The target is an AMP-binding enzyme C-terminal domain-containing protein from leotiomyceta.

Target sequence: MSSRTIYNPVKDYTIPNTDLPSLVFVMVTLQVAPAELEGLLLSHSLIKDVAVIGVPDVQMAGNDLPRAYVVADQSKITEDAIKSFVRDNLTSHKQLRGGVIFVPEIPKSPTGKILRKELRQAAAMEIKAKL
Starting binder, a minibinder: SAFLMRKKFVEDKIKEMKKIVDRPPDTPGMLVLKKIVKKHLKEIKNVTEKTLKKFILDLLKSLAKALRENFGYPVDVDDDGYVTVSPHPLNQ

Here is the predicted structure of the unmutated complex.
């Protein structure tokens, strides 16, 4: 596996069927709110890191609203600017209706994976406190 | 309603997946992908607001597993349904 790569990533497993990247792209779009929003927000030069989760809609049971946790300097970019950036680039059902929360860092595992369960637990406690 | 719009969006994306996996050639790995997509396209008709999230998660995890096992394609789906492509590949 060594010199051919760890998987010779361009050569060994991408050759037989060019449709696999297209399938993966559609898989990503099924998570439109979290992954598409994260990718869009990370393209903004003033946003250092981001995680998007679904939070429960208090007005419509069973519906989740996208919420972004953002690492950025609030003196240089505001919540309204972030929402406007999303509005200008994505359709109305992909908006940050669950809000934008500025945080000092995104919780991650030692391997760099975002710990979304921790973010959802924090959001659930916030909603519970509003009762 | 937001549920009906989301259900239609999901169904449309599964139909898009079907167009992709129906392209020849029908290798053994592609047949596995076809079965997964066909099953979910049939099942979406009975999905309710309570079951939609689990349905999407099952679809994505099944496809990711099949892509890893049959093609070596390094895609993963976590318990929240986020799709990631592992770093070993694509790189510079």
């Amino acid at each position: 596996m060594s010199s051919r790569t760890i998987y010779n990533p361009v050569k060994d497993y991408t050759i037989p069927n060019t449709d696999l990247p297209s399938l993966v792209f559609v898989m990503v779009t099924l998570q439109v709110a979290p992954a598409e929003l994260e990718g869009l927000l990370l393209s903004h030069s003033l946003i250092k890191d981001v995680a998007v989760i679904g939070v429960p809609d208090v007005q419509m049971a069973g519906n989740d609203l996208p919420r972004a946790y953002v690492v950025a300097d609030q003196s240089k970019i505001t919540e309204d600017a972030i929402k406007s950036f999303v509005r200008d680039n994505l359709t109305s059902h992909k908006q940050l209706r669950g809000g934008v929360i500025f945080v000092p860092e995104i919780p991650k595992s030692p391997t760099g994976k975002i710990l979304r369960k921790e973010l959802r637990q924090a959001a659930a406690m916030e909603i519970k406190a509003k009762l | 309603s937001a549920f009906l719009m989301r259900k239609k969006f999901v169904e449309d994306k599964i139909k898009e997946m079907k167009k992709i996996v129906d392209r020849p050639p029908d290798t053994p790995g592609m047949l596995v992908l076809k079965k997964i997509v066909k099953k979910h396209l049939k099942e979406i008709k009975n999905v309710t607001e309570k079951t939609l999230k689990k349905f999407i998660l099952d679809l994505l995890k099944s496809l990711a597993k099949a892509l890893r096992e049959n093609f070596g394609y390094p895609v993963d789906v976590d318990d929240d349904g986020y799709v990631t492509v592992s770093p070993h590949p694509l790189n510079q």

Everything below, the shapes of the complexes as well as the changes in binding, comes from computer prediction, and none of it has been measured.

Consider four mutations made together in the starting design, our first parent: Arg6 to Glu in helix 1, Lys53 to Ala and Asn70 to Gln in helix 3, and Asp80 to Val in a loop. Relative to this parent, the predicted affinity of the binder for the target is greatly raised. Arg6 has no steady partner, whereas Glu6 rests against the target's Thr91 and Ser92, and its side chain hydrogen-bonds to Ser92, backbone included. Lys53 gives up a salt bridge with the target's Asp64, and Ala53 settles against the target's His93. Asp80 gives up a salt bridge with the target's Arg120, and Val80 lies against the target's Gly54, Asp64 and Pro66. Residue 70 finds no steady contact either way. One plausible reason for the gain is that nonpolar Val suits a place beside Pro66, but the whole binder also shifts, so the credit can't be divided. All four mutations are carried forward into the new parent.

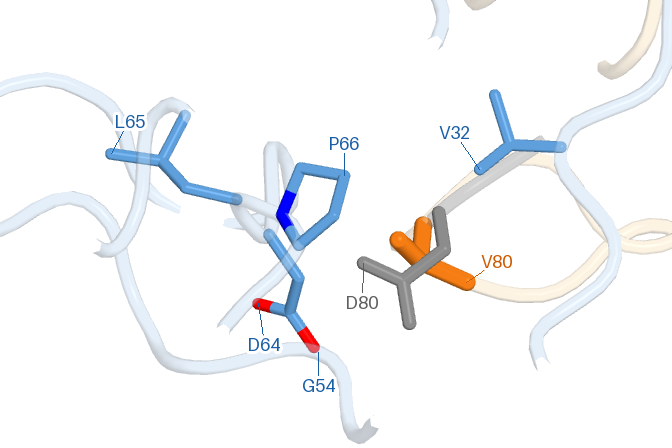
Close-up of Asp80 to Val near the target's Gly54, Asp64 and Pro66, with the old side chain gray, the new one orange and the target's residues blue. Dashes in these pictures mark polar contacts in a single prediction; the discussion ignores those that don't recur across predictions.

After Arg23 to Lys, in a loop, and Phe71 to Ile, in helix 3, the predicted affinity for the target is about the same. Lys23 keeps the salt bridge that Arg23 makes with the target's Asp19, though not the packing around it. Ile71 still covers the target's Leu20, as Phe71 does. Elsewhere, the binder's Leu33 loses its contact with the target's Leu23. Each swap keeps the character of the side chain, positive for positive and nonpolar for nonpolar, which probably explains the small effect. The parent stays as it was.

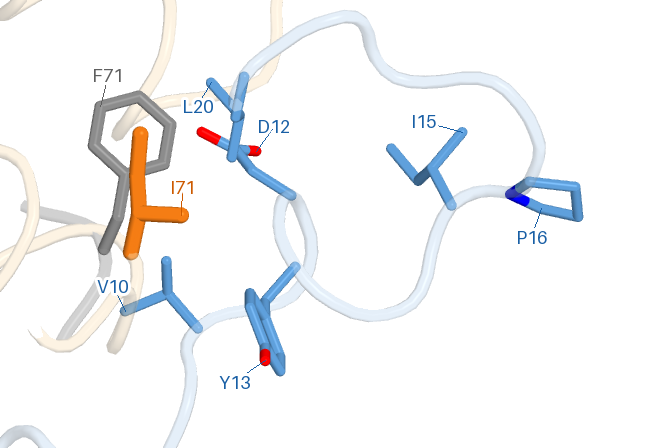
Close-up of Phe71 to Ile, with target residues including Tyr13, Pro16 and Leu20.

With Glu16 to Asp in helix 1, and Leu60 to Tyr, Lys61 to Arg and Ala64 to Leu in helix 3, the binder may well bind the target far less avidly, according to the model. No trustworthy placement of this variant emerges, so its new contacts can't be read. In the parent, Glu16 lies against the target's Val26, Leu60 against the target's Met27 and Leu30, and Ala64 only grazes Met27. The side chain of Lys61 hydrogen-bonds to the backbone of the target's Gly62. Tyr60 and Leu64 are both larger than what they replace and may crowd the interface, but nothing here separates the four. The parent is kept.

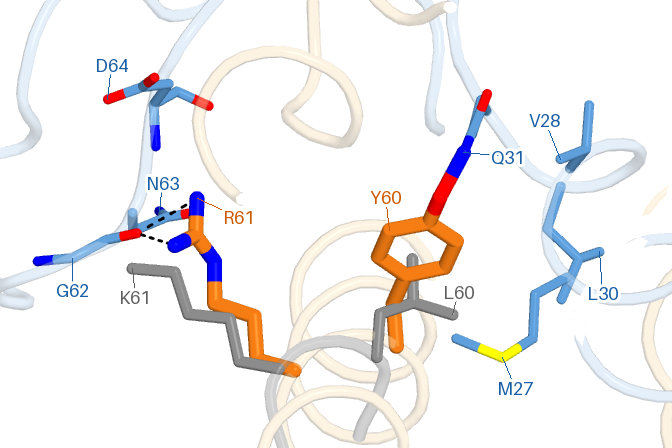
Close-up of Leu60 to Tyr and Lys61 to Arg, with target residues including Met27, Leu30 and Gly62.

Mutant: Gly81 to Ile and Val83 to Leu, both in strand 2; predicted classification: strongly affinity-reducing. In the parent, the backbone of Gly81 hydrogen-bonds with the backbone of the target's Val32, and the backbone of Val83 hydrogen-bonds to the target's Gln31. Val83 also packs against the target's Val28 and Gln31. In the variant the pose shifts and both hydrogen bonds vanish. Ile81 now meets the target's Pro34 and Ile53, and Leu83 meets Pro66. Gly has no side chain, so the added bulk of Ile may be what pushes the strand out of place. The parent stands.

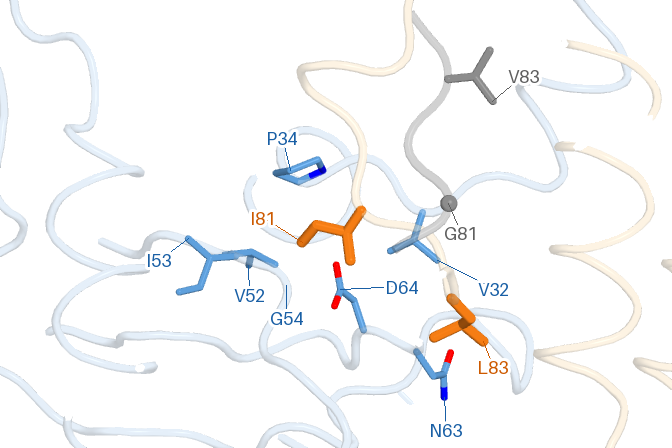
Close-up of Val83 to Leu and Gly81 to Ile, with target residues including Val32, Pro34 and Ile53.

Consider Met30 to Gln in helix 2, Leu57 to Ile and Leu60 to Pro in helix 3, and Tyr82 to Ile in strand 2. Relative to the parent, the predicted affinity of this binder for the target is greatly lowered. Again the model offers no dependable pose. What the parent has at these places is clear: Leu57 touches the target's Asn63, Leu60 covers Met27 and Leu30, and Tyr82 lies over Gln31, Ala33 and Pro34 while its backbone pairs with that of Val32. Met30 has no steady contact. Proline tends to break helices, which may be part of the trouble, though the variant doesn't isolate it. The parent remains.

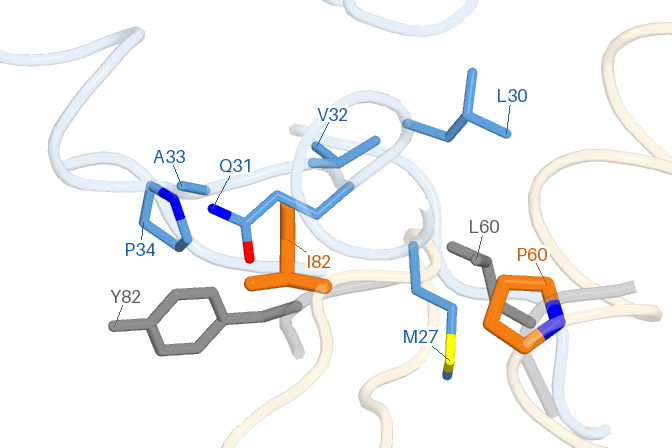
Close-up of Tyr82 to Ile and Leu60 to Pro, with target residues including Met27, Leu30, Val32 and Pro34.

After Ala53 to Lys in helix 3 and Tyr82 to Arg in strand 2, the predicted affinity for the target is far lower. Lys53 finds no steady partner where Ala53 sat against the target's His93. Arg82 only brushes the target's Gln31, so the contacts of Tyr82 with Ala33 and Pro34 and its backbone pairing with Val32 are gone. The pose moves as well, and Glu6 loses its hydrogen bonds to the target's Ser92. A charged, non-aromatic Arg is probably a poor stand-in for a Tyr ring beside Pro34. The parent is unchanged.

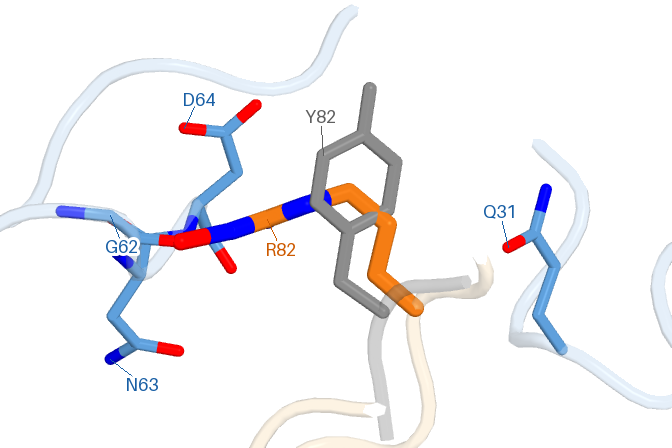
Close-up of Tyr82 to Arg, with the target's Gln31, Gly62, Asn63 and Asp64.

With Ile20 to Tyr in helix 1 and Ala53 to Thr in helix 3, the binder may well bind the target much less avidly, by prediction. Yet Tyr20 keeps every neighbor of Ile20, namely the target's Asp19, Ser22 and Leu23, and adds Val26. Thr53 makes only glancing contact with the target's Asn63, His93 and Arg97, where Ala53 rested firmly on His93. The binder's Ile56 also lets go of the target's Leu30. These small changes don't explain so large a loss. The parent stays.

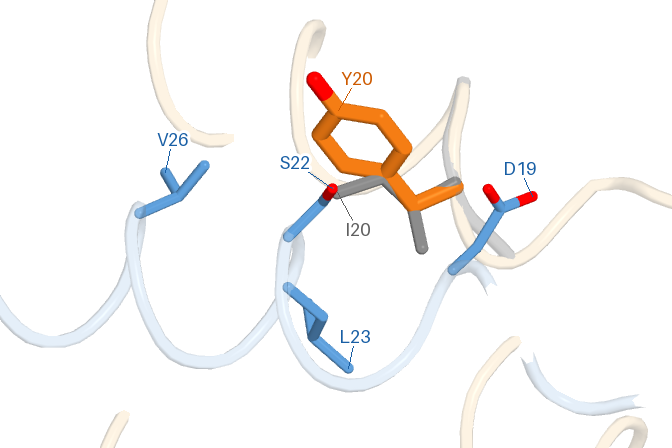
Close-up of Ile20 to Tyr, with the target's Asp19, Ser22, Leu23 and Val26.

Mutant: Leu33 to Glu in helix 2, with Leu52 to Trp, Leu57 to Phe and Ala64 to Met in helix 3; predicted classification: strongly affinity-reducing. There is no reliable pose to inspect. In the parent, Leu33 packs against the target's Leu23 and Leu57 against Asn63, while Leu52 and Ala64 make only slight contact with Ser92 and Met27. Glu33 would bring a charge to nonpolar Leu23, a likely cost, though three other mutations came with it. The parent is retained.

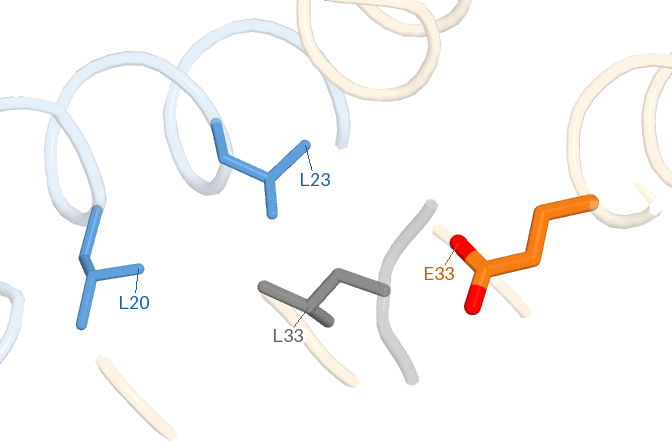
Close-up of Leu33 to Glu, with the target's Leu20 and Leu23.

Consider Lys13 to Met in helix 1, Leu59 to Phe and Leu60 to Phe in helix 3, and Asp79 to Glu in a loop. Relative to the parent, the predicted affinity of this binder for the target is greatly lowered. The new arrangement can't be trusted, so only the parent's contacts inform us. There, Lys13 lies along the target's Val26 and Leu30, Leu60 covers Met27 and Leu30, and Leu59 skims Leu30. Asp79 touches the target's Gly62 and Asp64 and pairs backbone to backbone with Asp64, despite the like charge nearby. Two bulky Phe side chains may be hard to fit here, but that is a guess. The parent holds.

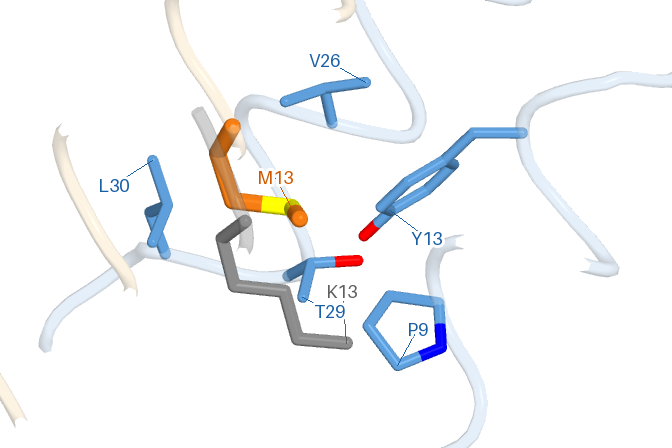
Close-up of Lys13 to Met, with target residues including Val26, Thr29 and Leu30.

After Lys13 to Arg in helix 1 and Ala53 to Lys in helix 3, the predicted affinity for the target is far lower. Arg13 keeps the contacts of Lys13 with the target's Val26 and Leu30. Lys53 trades the target's His93 for a salt bridge with the target's Glu36. The pose shifts, and Glu6 loses both its packing on the target's Thr91 and its hydrogen bonds to Ser92. The new salt bridge apparently doesn't repay what is lost elsewhere. The parent stays in place.

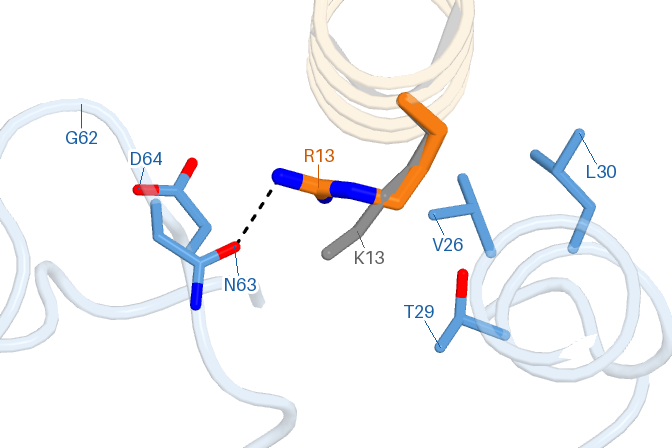
Close-up of Lys13 to Arg, with target residues including Val26, Leu30 and Asp64.

With Lys13 to Asp in helix 1, Arg23 to Lys in a loop, Leu67 to Ile in helix 3 and Val80 to Asp in a loop, the binder may well bind the target far less avidly, the model suggests. No firm pose results. In the parent, Lys13 and Arg23 have the contacts already described, Leu67 packs among the target's Leu20, Leu23 and Met27, and Val80 lies by Gly54, Asp64 and Pro66. Asp80 would put a negative charge near the target's Asp64, so repulsion is a reasonable suspicion. The parent is kept.

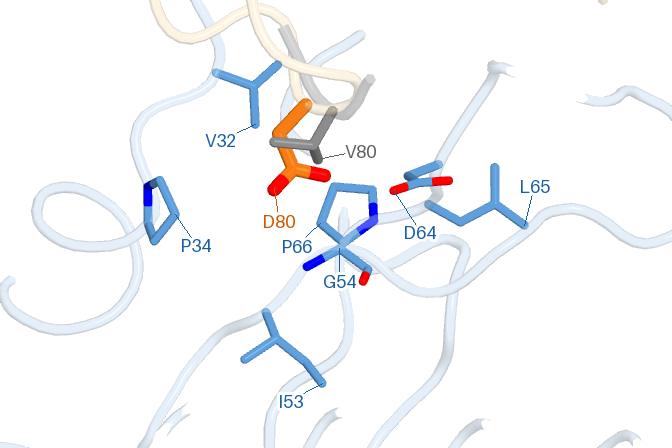
Close-up of Val80 to Asp, with target residues including Gly54, Asp64 and Pro66.

Mutant: Glu6 to Leu in helix 1, Ala53 to Gly and Phe71 to Met in helix 3, and Gln92 to Tyr in the final loop; predicted classification: strongly affinity-reducing. Leu6 can't replace the side-chain hydrogen bonds of Glu6 to the target's Ser92, and it only skims Ala35 and Glu36. Gly53 has similarly faint contact with the target's Val32, Glu36 and Lys94. Met71 still covers Leu20, and residue 92 touches nothing steadily before or after. The pose shifts, with Lys54 losing the target's Met60 and Ile56 exchanging His93 for Val32. The parent stands.

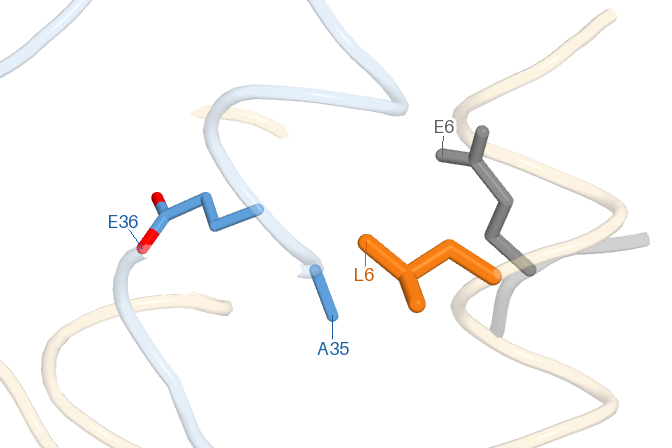
Close-up of Glu6 to Leu, with the target's Ala35 and Glu36.

Consider Lys54 to Gly, Leu57 to Phe, Ala64 to Ile and Phe71 to Tyr, all in helix 3. Relative to the parent, the predicted affinity of this binder for the target is greatly lowered. Gly54, with no side chain, loses the target's Met60, and Phe57 loses Asn63. Ile64 gains firmer contact with Met27, and Tyr71 keeps Leu20. The pose shifts, weakening the hold of Glu6 on Thr91 and Ser92. Extra contact at position 64 evidently doesn't make up for the rest. The parent remains.

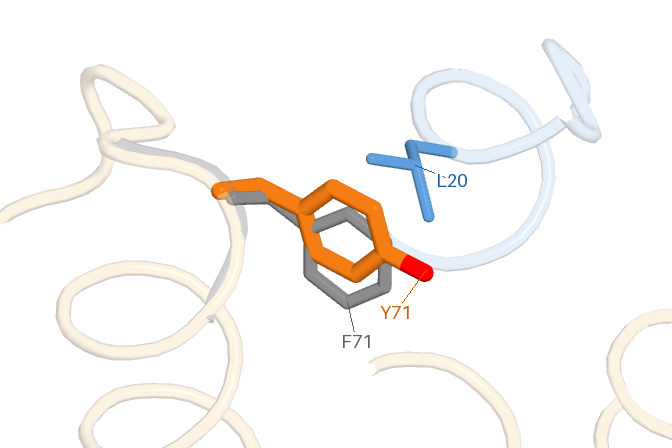
Close-up of Phe71 to Tyr, with the target's Leu20.

After Leu33 to Arg in helix 2, Leu57 to Phe and Leu60 to Phe in helix 3, and Tyr82 to Leu in strand 2, the predicted affinity for the target is far lower. The model can't place this variant with any assurance. At stake are the parent's contacts from Leu33 to the target's Leu23, from Leu57 to Asn63, from Leu60 to Met27 and Leu30, and from Tyr82 to Gln31, Ala33 and Pro34. Arg33 would set a charge against nonpolar Leu23, which may contribute. The parent is unchanged.

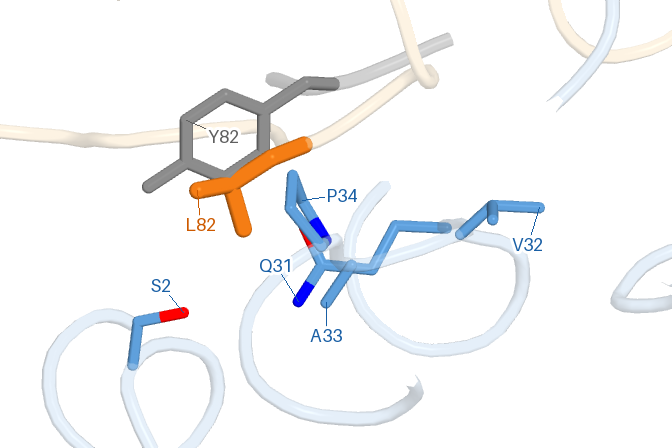
Close-up of Tyr82 to Leu, with target residues including Gln31, Ala33 and Pro34.

With Glu6 to Gln and Lys13 to Ser in helix 1, and Arg23 to Lys and Thr27 to Ser in loops, the binder may well bind the target far less avidly, by prediction. Gln6 keeps all the contacts of Glu6, including the hydrogen bonds to the target's Ser92. The shorter Ser13 keeps Leu30 but loses Val26. Lys23 keeps its salt bridge with Asp19, and residue 27 has no steady contact in either form. The contacts alone don't account for the size of the drop. The parent stays.

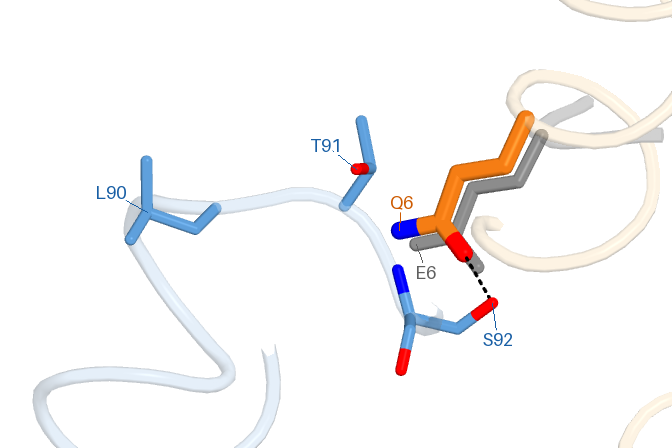
Close-up of Glu6 to Gln, with the target's Leu90, Thr91 and Ser92.

Mutant: Met17 to Val in helix 1 and Arg23 to Lys in a loop; predicted classification: affinity-enhancing. Val17 keeps the target's Leu23 and Val26 but gives up Met27. Lys23 this time has no steady contact, so the salt bridge with Asp19 is gone. Elsewhere Phe9 gains the target's Thr29 and Val83 gains Met27, while Glu16 loses Val26 and Leu67 loses Met27. Gains and losses roughly balance, so the contacts don't clearly explain the improvement. Both mutations are carried forward, and this variant becomes the parent.

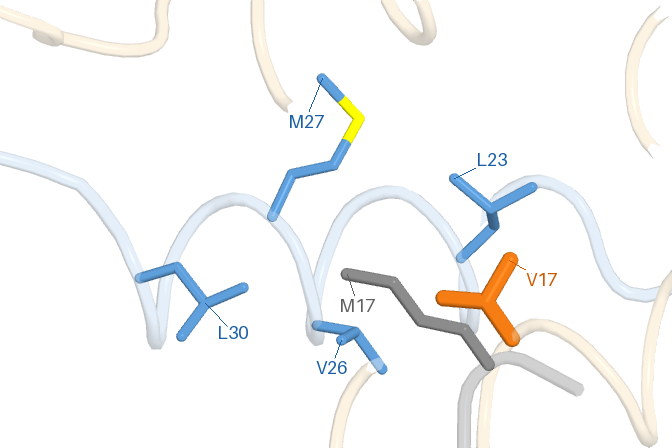
Close-up of Met17 to Val, with the target's Leu23, Val26, Met27 and Leu30.

Consider Glu6 to Met in helix 1, Lys23 to Thr in a loop, Leu67 to Ala in helix 3 and Val77 to Glu in strand 1. Relative to the new parent, the predicted affinity of this binder for the target is greatly lowered. No dependable pose is available. In the parent, Glu6 now hydrogen-bonds to both Ser92 and His93 of the target, Leu67 packs against Leu20 and Leu23, Val77 grazes Met27, and Lys23 is free. Met6 can't offer comparable hydrogen bonds, one likely cost among several. The parent is retained.

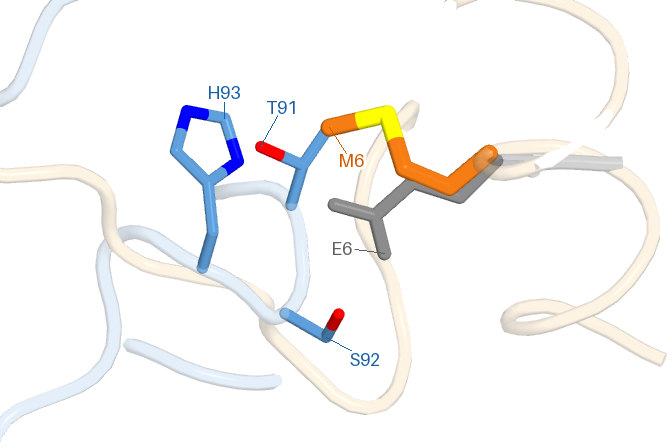
Close-up of Glu6 to Met, with the target's Thr91, Ser92 and His93.

After Ile56 to Ala in helix 3 and Tyr73 to Val in a loop, the predicted affinity for the target is far lower. Ala56 keeps the target's His93 but loses Leu30, and Val73 only grazes Leu20 and Val24, where Tyr73 packs firmly. The pose shifts, costing Glu6 a hydrogen bond to His93 and Val83 its contact with Val28. Both new side chains are smaller and probably cover too little nonpolar surface. The parent holds.

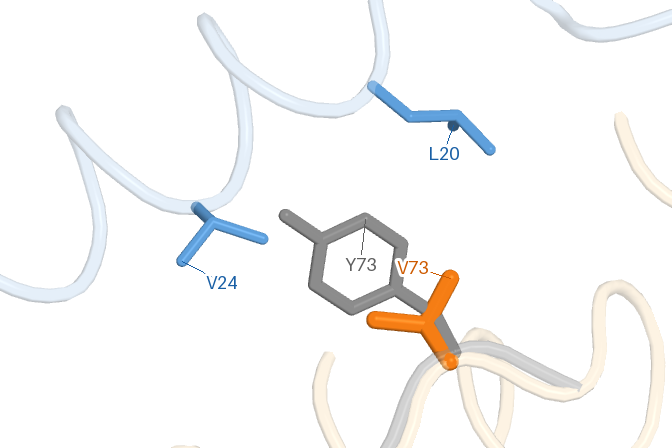
Close-up of Tyr73 to Val, with the target's Leu20 and Val24.

With Glu6 to Leu and Lys13 to Trp in helix 1, Phe71 to Asn in helix 3 and Val80 to Asn in a loop, the binder may well bind the target far less avidly, the model indicates. The pose is too uncertain to read. In the parent, Glu6 bonds to the target's Ser92 and His93, Lys13 lies along Val26, Thr29 and Leu30, Phe71 covers Leu20, and Val80 sits by Pro66. Polar Asn is probably a poor replacement for the nonpolar side chains at 71 and 80. The parent stays.

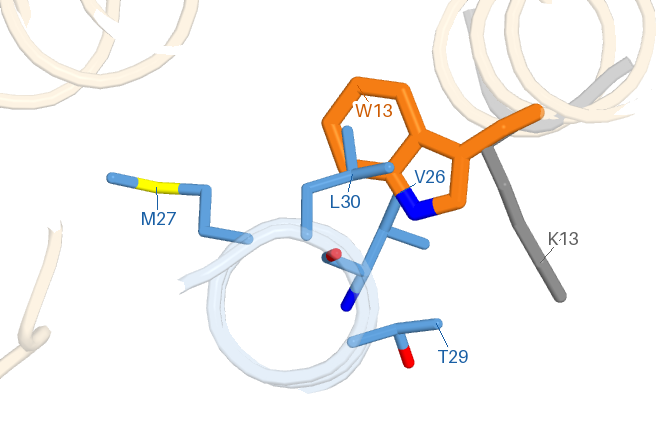
Close-up of Lys13 to Trp, with the target's Val26, Met27, Thr29 and Leu30.

The best design overall is therefore the variant with Met17 to Val and Arg23 to Lys, added to Arg6 to Glu, Lys53 to Ala, Asn70 to Gln and Asp80 to Val. It is predicted to bind far more strongly than the starting design.

Final binder: SAFLMEKKFVEDKIKEVKKIVDKPPDTPGMLVLKKIVKKHLKEIKNVTEKTLAKFILDLLKSLAKALREQFGYPVDVDDVGYVTVSPHPLNQ

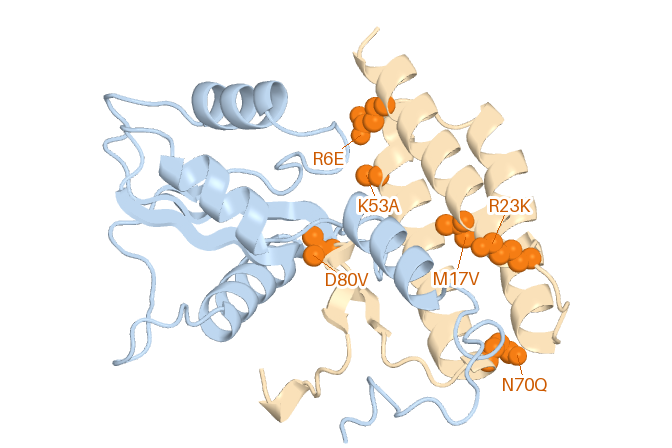
The whole final complex, with the target pale blue, the binder pale orange, and the side chains that differ from the start shown as orange spheres.

What does this target want from a binder? Every variant combined several mutations, so these lessons are leanings, not proofs. Along helices 1 to 3, the predictions favor nonpolar side chains facing the target's Leu20, Leu23, Val26, Met27 and Leu30: Val17, Ile20, Leu33, Ile56, Leu60, Leu63 and Leu67. They favor Glu at position 6, by the target's Ser92 and His93. Leu, Met and even Gln there appear only in weaker variants, and since Gln keeps the contacts, hydrogen bonds may not be the whole story. Lys13 looks hard to replace, as even Arg, with the same contacts, sits in a weaker variant. Position 53 seems to want a small Ala beside His93, because Lys, Thr and Gly all accompany losses.

At the other end, the predictions favor Tyr73 over the target's Leu20 and Val24, Val80 by Pro66, and Tyr82 by Pro34, with the strand from Gly81 to Val83 making backbone hydrogen bonds to Val32 and Gln31. Position 23 looks more forgiving, since Lys appears in variants that gain, lose and stay level. Position 71 accepts Ile alongside that Lys without predicted loss, but Met, Tyr and Asn appear only in weaker company. The things to avoid, as far as the predictions show, are charge against Leu23, an acid at position 80 near Asp64, proline within helix 3, bulk at Gly81, and a new salt bridge at position 53 bought by shifting the whole pose.